Mutating a minibinder against a Corynebacterium acyl-CoA dehydrogenase family protein

The starting design is a 74-residue minibinder that lays five strands across a mostly helical surface of its target, an acyl-CoA dehydrogenase family protein from Corynebacterium. All structures and outcomes here are computed, not measured.

Target sequence: MKIGIMAAFCNGIALRALDLAVAYAESREVWGAPISTHQAISHPLAEVKIDIELARNMTFRAASDFDSGGDCGASANYSKFAAARAAVKSVDRAIQTHGGNGFVKDYRVSELFWPARLFRTAPVSEEMILNYVANNILGMSRSY

Starting binder: HPRREQTYRVELEGNTTSSTTTIIYTEEETDEERVIIMRGTMIFEEDSITMNFTYRRNGRLTEAFTIILRRRHQ

This is the structural model for those sequences.
């Protein structure tokens, strides 16, 4: 379940970045309306939300599998893979939504980038998860 | 009856003269039989990242672990 708990942390980073992006898009006005009224802003943020919710559901499935005494290895690995990718996508989109302000520390969006990106490489890399799925779930031959 | 209490908190602590940044996350799910709370902290220092994670079920700590990563200088 350690992997599933790390996935929950990635979900949190993703949700925080999304909250910051939505708040900015609602407060920033161009031509008398919030930029959130533009589909070029709102649709990518909505897509991120969908990705986050899918990852979070797998995280809670991993928790359910763990609590029932079952094997949570598959659901935990699936949730970590999805959550880490959703977190990077969420932070990247949040930076883009803020434009130049996305790199200013006062908006705090850029401070989420390193935590989000870290979880794609450590402590369980994306490649290690893919090996787990290929070998243990799909039954493909191991390399060495 | 999908009652899901979703609580999270991301706090960033530090200043420009400090290399410390702290992120705190808490997520809770409640269903008919259980309350699950997953909490994590990540502390960024100049040369290291320290992560602490907990999993609580119905108020009981069932898993806790720490990961320490060291940053490269170059």
């Amino acid at each position: 379940m350690k992997i599933g708990i790390m996935a929950a942390f990635c979900n949190g980073i993703a949700l925080r970045a999304l909250d910051l992006a939505v708040a900015y898009a609602e407060s920033r006005e161009v031509w008398g309306a919030p930029i959130s009224t533009h589909q070029a802003i709102s649709h990518p943020l909505a897509e991120v939300k969908i990705d986050i919710e899918l990852a979070r559901n797998m995280t809670f499935r991993a928790a359910s599998d763990f609590d029932s005494g079952g094997d949570c290895g598959a659901s935990a690995n699936y949730s970590k893979f999805a959550a880490a990718r959703a977190a990077v996508k969420s932070v990247d989109r949040a930076i883009q939504t803020h434009g130049g302000n996305g790199f200013v520390k006062d908006y705090r969006v850029s401070e989420l980038f390193w935590p989000a990106r870290l979880f794609r490489t450590a402590p369980v890399s994306e490649e290690m998860i893919l090996n787990y799925v290929a070998n243990n779930i799909l039954g493909m031959s191991r390399s060495y | 009856h999908p009652r899901r209490e979703q609580t999270y908190r991301v706090e960033l602590e530090g200043n420009t003269t400090s290399s410390t940044t702290t992120i705190i996350y808490t997520e809770e799910e409640t269903d008919e039989e259980r309350v699950i709370i997953m909490r994590g902290t990540m502390i960024f220092e100049e040369d290291s990242i320290t992560m602490n994670f907990t999993y609580r079920r119905n108020g009981r700590l069932t898993e806790a672990f720490t990961i320490i990563l060291r940053r490269r200088h170059q």

Binder residues M42, F44, I49, M51 and F53 cover a greasy patch around target F9, P115, L118 and F119, while the binder's R34, Y55 and R57 gather around target D67. Each variant is made from the parent, meaning the best design so far. Residues belong to the binder unless marked as the target's.

The first variant is I36->H + E63->W. I36 grazes target A63 and D67, while E63 rests on target M1 and I5 and hydrogen bonds to the backbone of target K2. It would seem that the pair leaves predicted affinity lower. No reliable pose emerges, so any explanation is an inference, but tryptophan cannot accept a hydrogen bond as glutamate does.

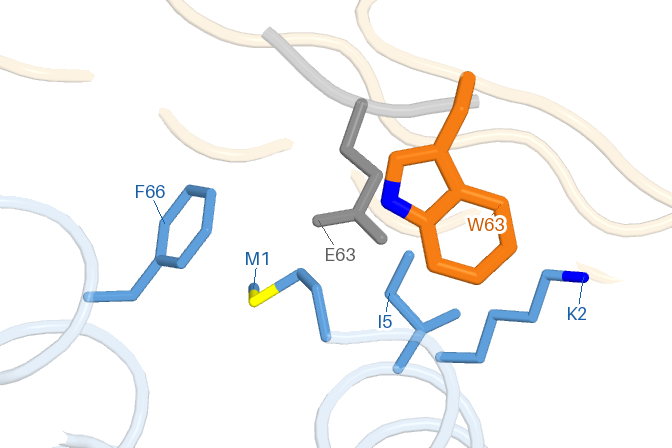
E63->W beside target M1, K2 and I5, with the old side chain gray, the new one orange and the target's residues blue. Each close-up shows one of several predicted models, with close polar atoms joined by dashes; some don't hold up in repeat predictions, and the text doesn't count them.

R57->D changes a strand 4 arginine that forms a salt bridge with target D67. If it goes ahead, the parent is expected to be the better binder. The variant's placement is uncertain, but the likely cause is that an attractive charge pair becomes two repelling carboxylates.

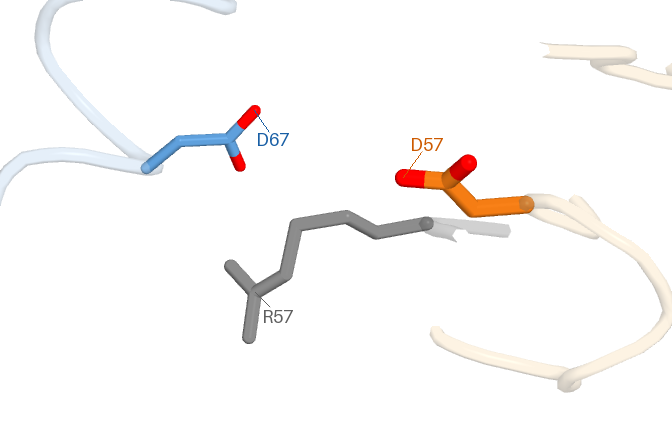
R57->D near target D67, overlaid on the parent's pose.

In F44->R + L69->I, F44 starts against target P115 and L69 against target L118. Here, predicted binding suffers. Both mutations reshape hydrophobic contacts, but without a dependable pose I can't say which matters.

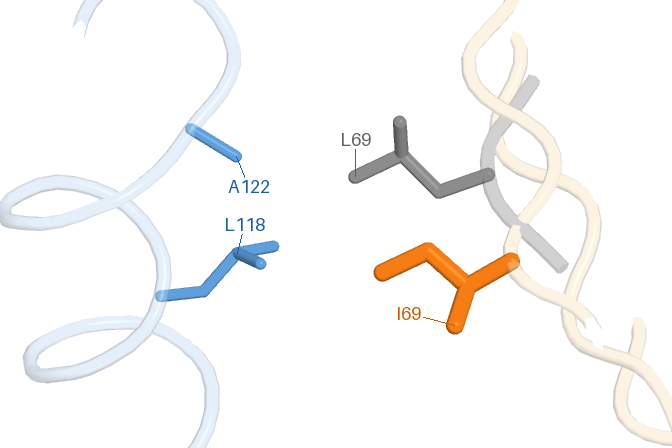
L69->I near target L118 and A122, overlaid on the parent's pose.

Y8->F + E27->V alters Y8, which touches target L15 and hydrogen bonds to target D19, and E27, which pairs with target R56 and touches target F60. This variant should bind less tightly than the parent, by the prediction. Its contacts are unresolved, though removing both a hydroxyl and a carboxylate plausibly costs polar interactions.

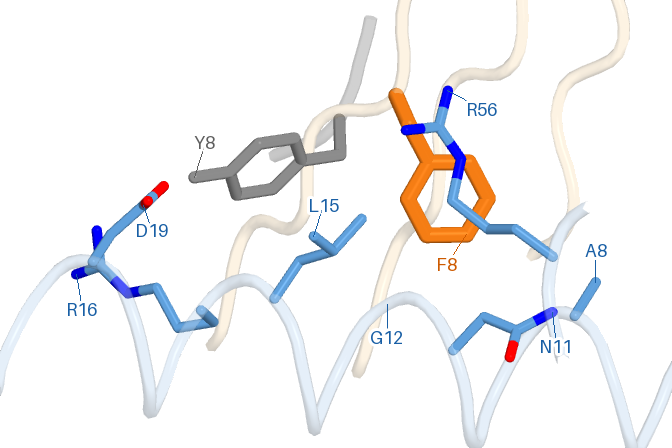
Y8->F among target L15, R16, D19 and R56.

Y8->I + R34->E changes the same tyrosine along with R34, which lies on target S64 and forms a salt bridge with target D67. Predicted affinity comes out lower, with no clear pose. Losing the ring could hurt, as could putting an acid near target D67.

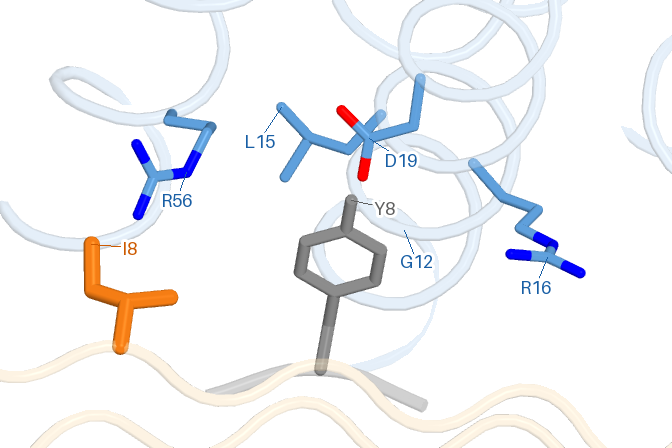
Y8->I near target L15 and D19, overlaid on the parent's pose.

E29->Q + I49->E involves a loop residue touching target F60 and a strand 4 residue touching target L118. The parent is expected to remain the better binder. The model cannot place this variant reliably, but I suspect the cost of burying a charge against a leucine.

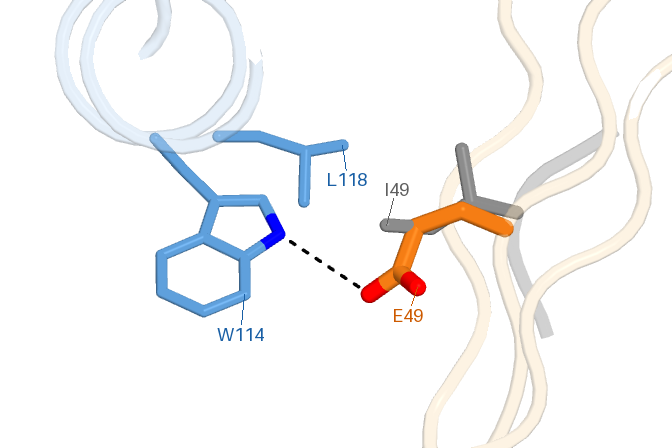
I49->E beside target W114 and L118.

R34->L + G40->Y replaces the arginine paired with target D67 and a glycine that just brushes target F9. Modelled binding suffers, and the geometry is uncertain. Leucine cannot keep the salt bridge, and tyrosine may not fit where there was no side chain.

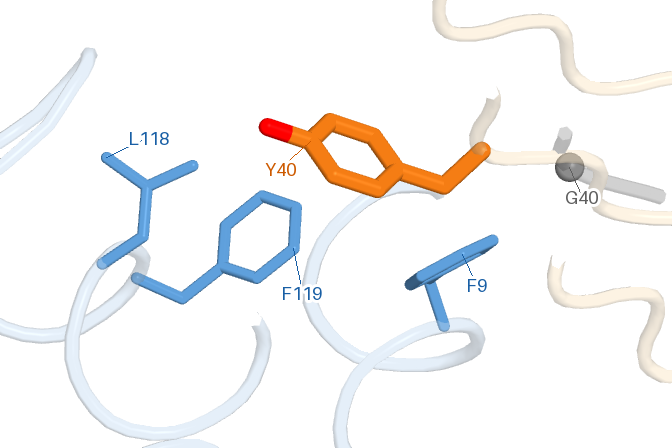
G40->Y near target F9, L118 and F119, overlaid on the parent's pose.

T16->V + I36->E changes two marginal contacts, T16 by target K105 and I36 by target A63 and D67. Against the target, this variant is predicted to perform worse than the parent. No pose is trustworthy, though a glutamate near target D67 could be repelled.

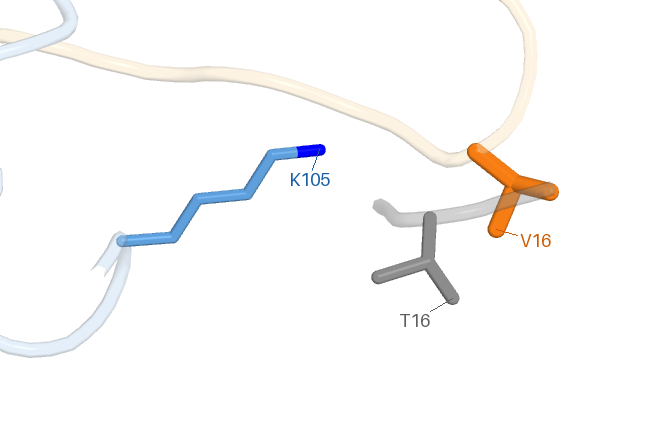
T16->V near target K105, overlaid on the parent's pose.

R4->D + R34->E reverses two charges. R4 hydrogen bonds to target N57 and leans on target F60, and R34 pairs with target D67. The variant is expected to bind less tightly. It has no settled pose, but aspartate probably lacks the reach of R4, and E34 may repel target D67.

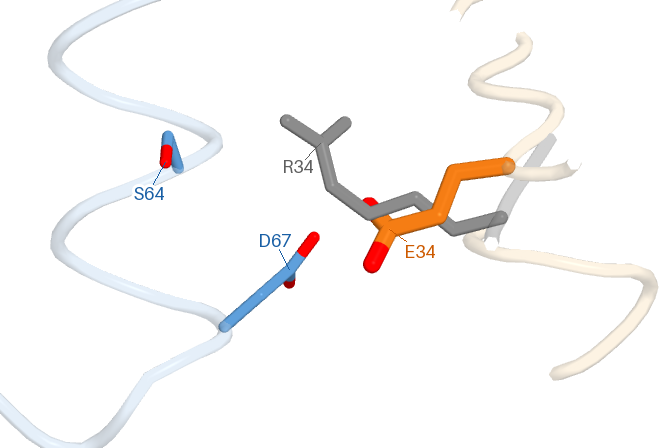
R34->E near target S64 and D67, overlaid on the parent's pose.

In Y55->R + L69->I, Y55 nestles among target M1, I5, A63 and F66 and hydrogen bonds to target D67, while L69 touches target L118. The pair appears to leave computed affinity lower. New contacts can't be assigned. Arginine may fill the ring's space poorly, although L69->I could also contribute.

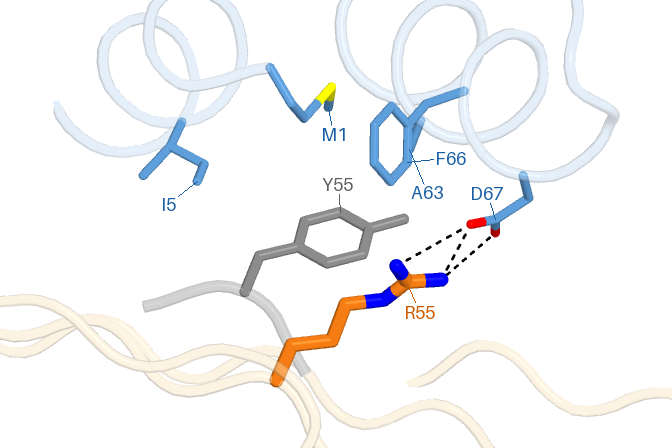
Y55->R among target M1, I5, A63, F66 and D67.

T41->R + M42->F changes strand 3 neighbours, with T41 skimming target F9 and M42 lying against target F9, P115 and F119. The parent is predicted to be the better binder. No convincing pose is available, but a rigid ring may fit this patch less well than flexible methionine.

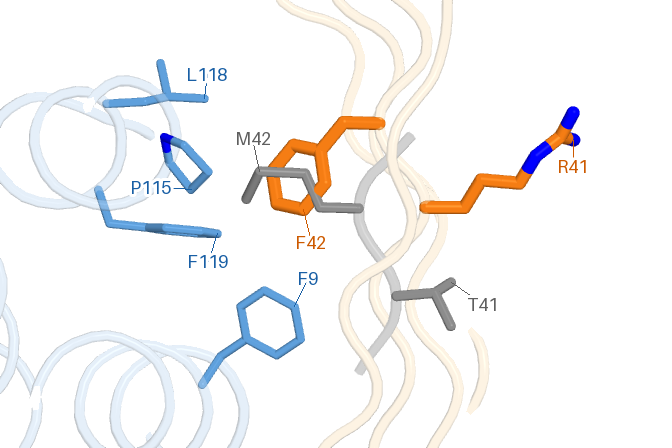
T41->R + M42->F beside target F9, P115, L118 and F119.

M38->F + F65->Y enlarges two residues, M38 on target I5, A8 and F60, and F65 on target K2, I5 and M6. Predicted binding suffers. Crowding or a buried hydroxyl could be responsible, but the structure is too uncertain to tell.

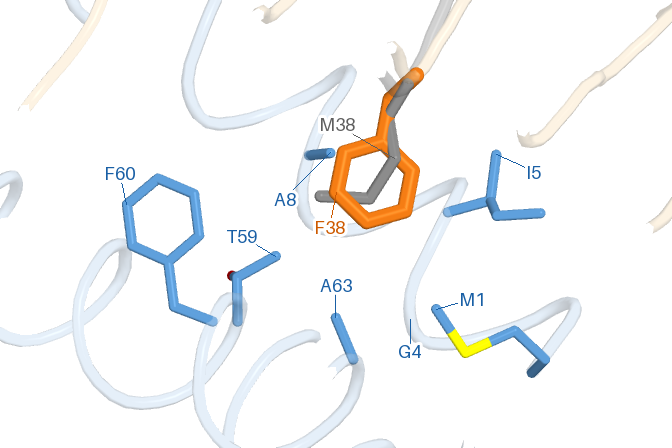
M38->F among target I5, A8 and F60.

Y25->H + F65->E changes that same phenylalanine plus Y25, which covers target A8, F9, N11 and G12 and hydrogen bonds to the backbone of target A8. In the model, this variant performs worse than the parent and finds no firm pose. Trading two large rings for more polar groups probably sacrifices hydrophobic packing.

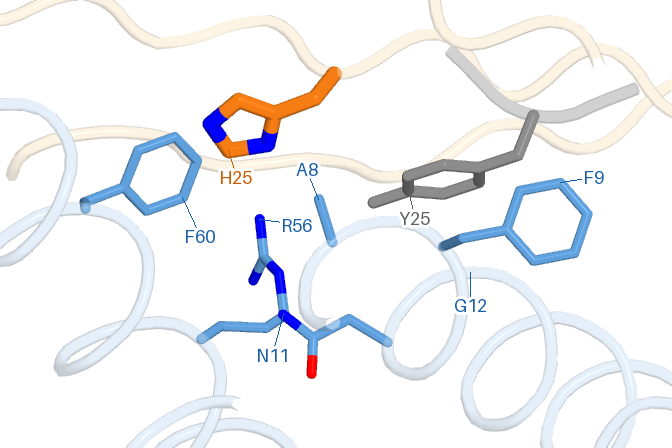
Y25->H near target A8, F9, N11 and G12, overlaid on the parent's pose.

In L12->I + E29->K, L12 sits against target R108 and L112, and E29 against target F60. This variant is expected to bind more tightly, and it becomes the parent. I12 now meets target E111 and L112, while K29 stays on target F60. Either the altered branching or the reversed charge might help, and the contacts don't settle which.

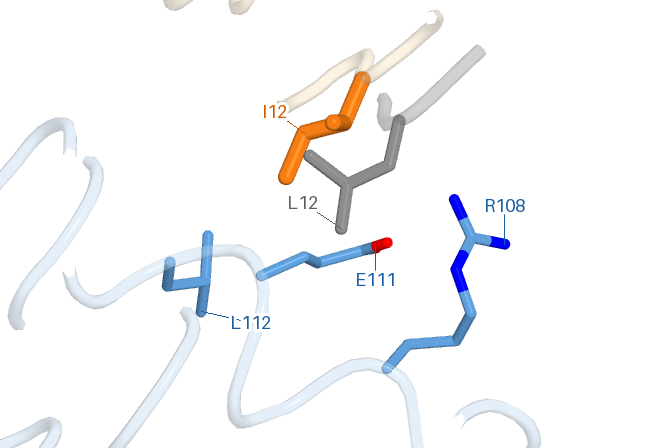
L12->I beside target R108, E111 and L112.

E27->Y + M42->W comes next. In this parent, E27 touches target F60, and M42 lies among target F9, P115, L118 and F119. It would seem that the pair leaves predicted affinity far lower, with no credible pose. Both variants with a ring at position 42 lose ground, which suggests limited room, though neither tests it alone.

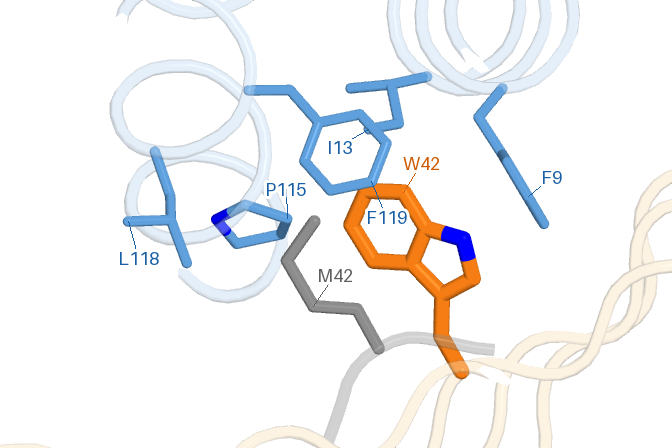
M42->W among target F9, P115, L118 and F119.

F44->R + T54->S changes F44, now against target W114 and P115, and T54, which only grazes target I5. With these mutations the parent is predicted to be outperformed, so both carry forward. R44 lies on target W114, and S54 stays marginal. I23 and M42 also gain contact with target W114 and R34 settles against target D67, while F65 loses target I5. Arginine can stack favorably on tryptophan, which may help. However, F44->R lost earlier alongside L69->I, so the accompanying mutation or the parent probably matters.

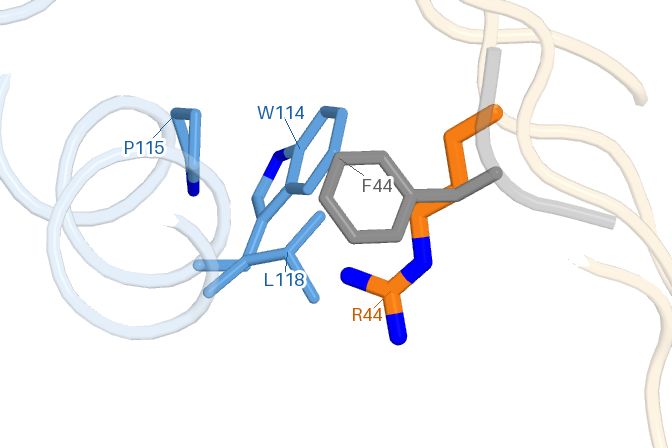
F44->R beside target W114, P115 and L118.

T17->I changes a strand 2 threonine with no consistent target contact. Predicted binding improves greatly, making this the new parent. I17 reaches target F9, I13, W114 and P115, and the binder shifts. R4 gains a hydrogen bond to target N57 and contact with target F60, and Q6 bonds to the backbone of target R56. In exchange, Y8 loses its bond to target D19, V10 leaves target R16, and I23 leaves target F9. This lone mutation earns the credit, probably because replacing a hydroxyl with hydrocarbon lets position 17 settle into the greasy patch.

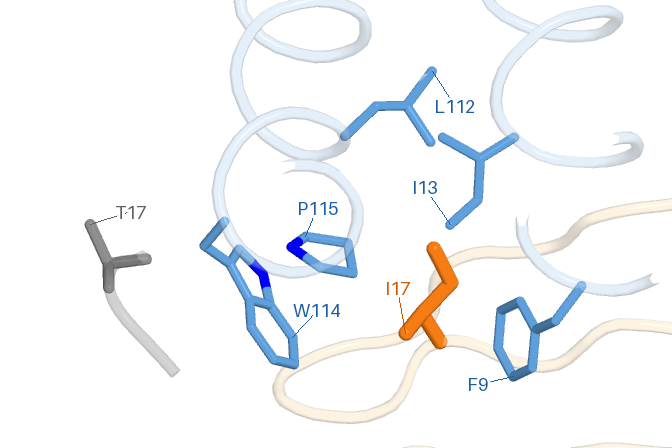
T17->I among target F9, I13, W114 and P115, with the old binder overlaid on the new pose.

M38->G + R44->K changes M38, resting on target I5 and A8, and R44, resting on target W114. This variant is predicted to perform worse, so the parent stays. K44 still touches target W114, but G38 makes no lasting contact. I36 gains contact with target D67, while R34 loses its bond to that residue's backbone, Y55 stops packing against it, and E63 leaves target F66. The gap left by methionine is a plausible cause, though lysine may also stack less well.

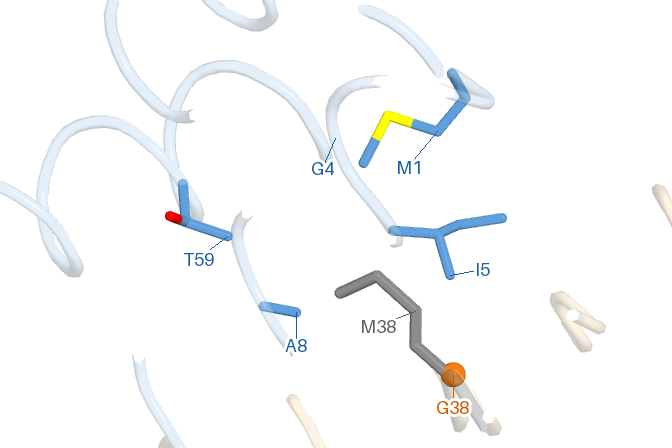
M38->G beside target G4, I5 and A8.

The best design overall carries L12->I + T17->I + E29->K + F44->R + T54->S. It is predicted to bind far better than the start, with a confidently modelled interface.

Final binder: HPRREQTYRVEIEGNTISSTTTIIYTEEKTDEERVIIMRGTMIREEDSITMNFSYRRNGRLTEAFTIILRRRHQ

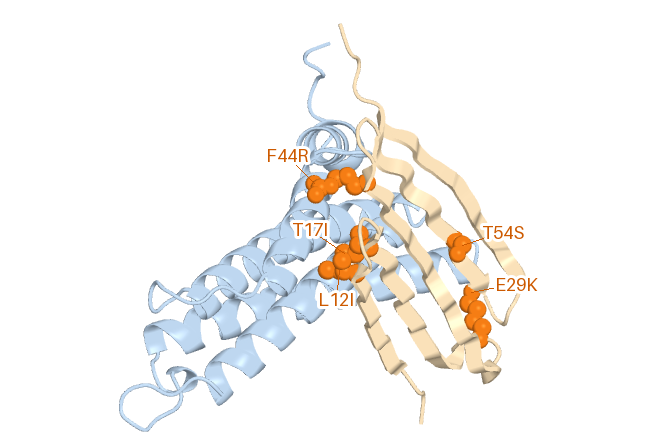
The final complex, with the target pale blue, the binder pale orange and side chains that differ from the start as orange spheres.

The predictions favor hydrophobic coverage of target F9, I13, W114, P115, L118 and F119. Isoleucine at binder position 17 has the clearest support, and M42, I49, M51, F53 and L69 complete that surface, with arginine at 44 workable against target W114. M38, F53, Y55 and F65 cover the region around target I5 and M6. In the final pose, aromatic Y8 and Y25 combine packing with hydrogen bonds to target N11 and D67, respectively.

Around target D67, the predictions favor donors and positive charge, supplied by R34, Y55 and especially R57. They argue against an acid at 57 and, less certainly because those mutations came in pairs, against acids at 34, 36, 49 or 65, rings at 40 or 42, and either glycine or phenylalanine in place of M38.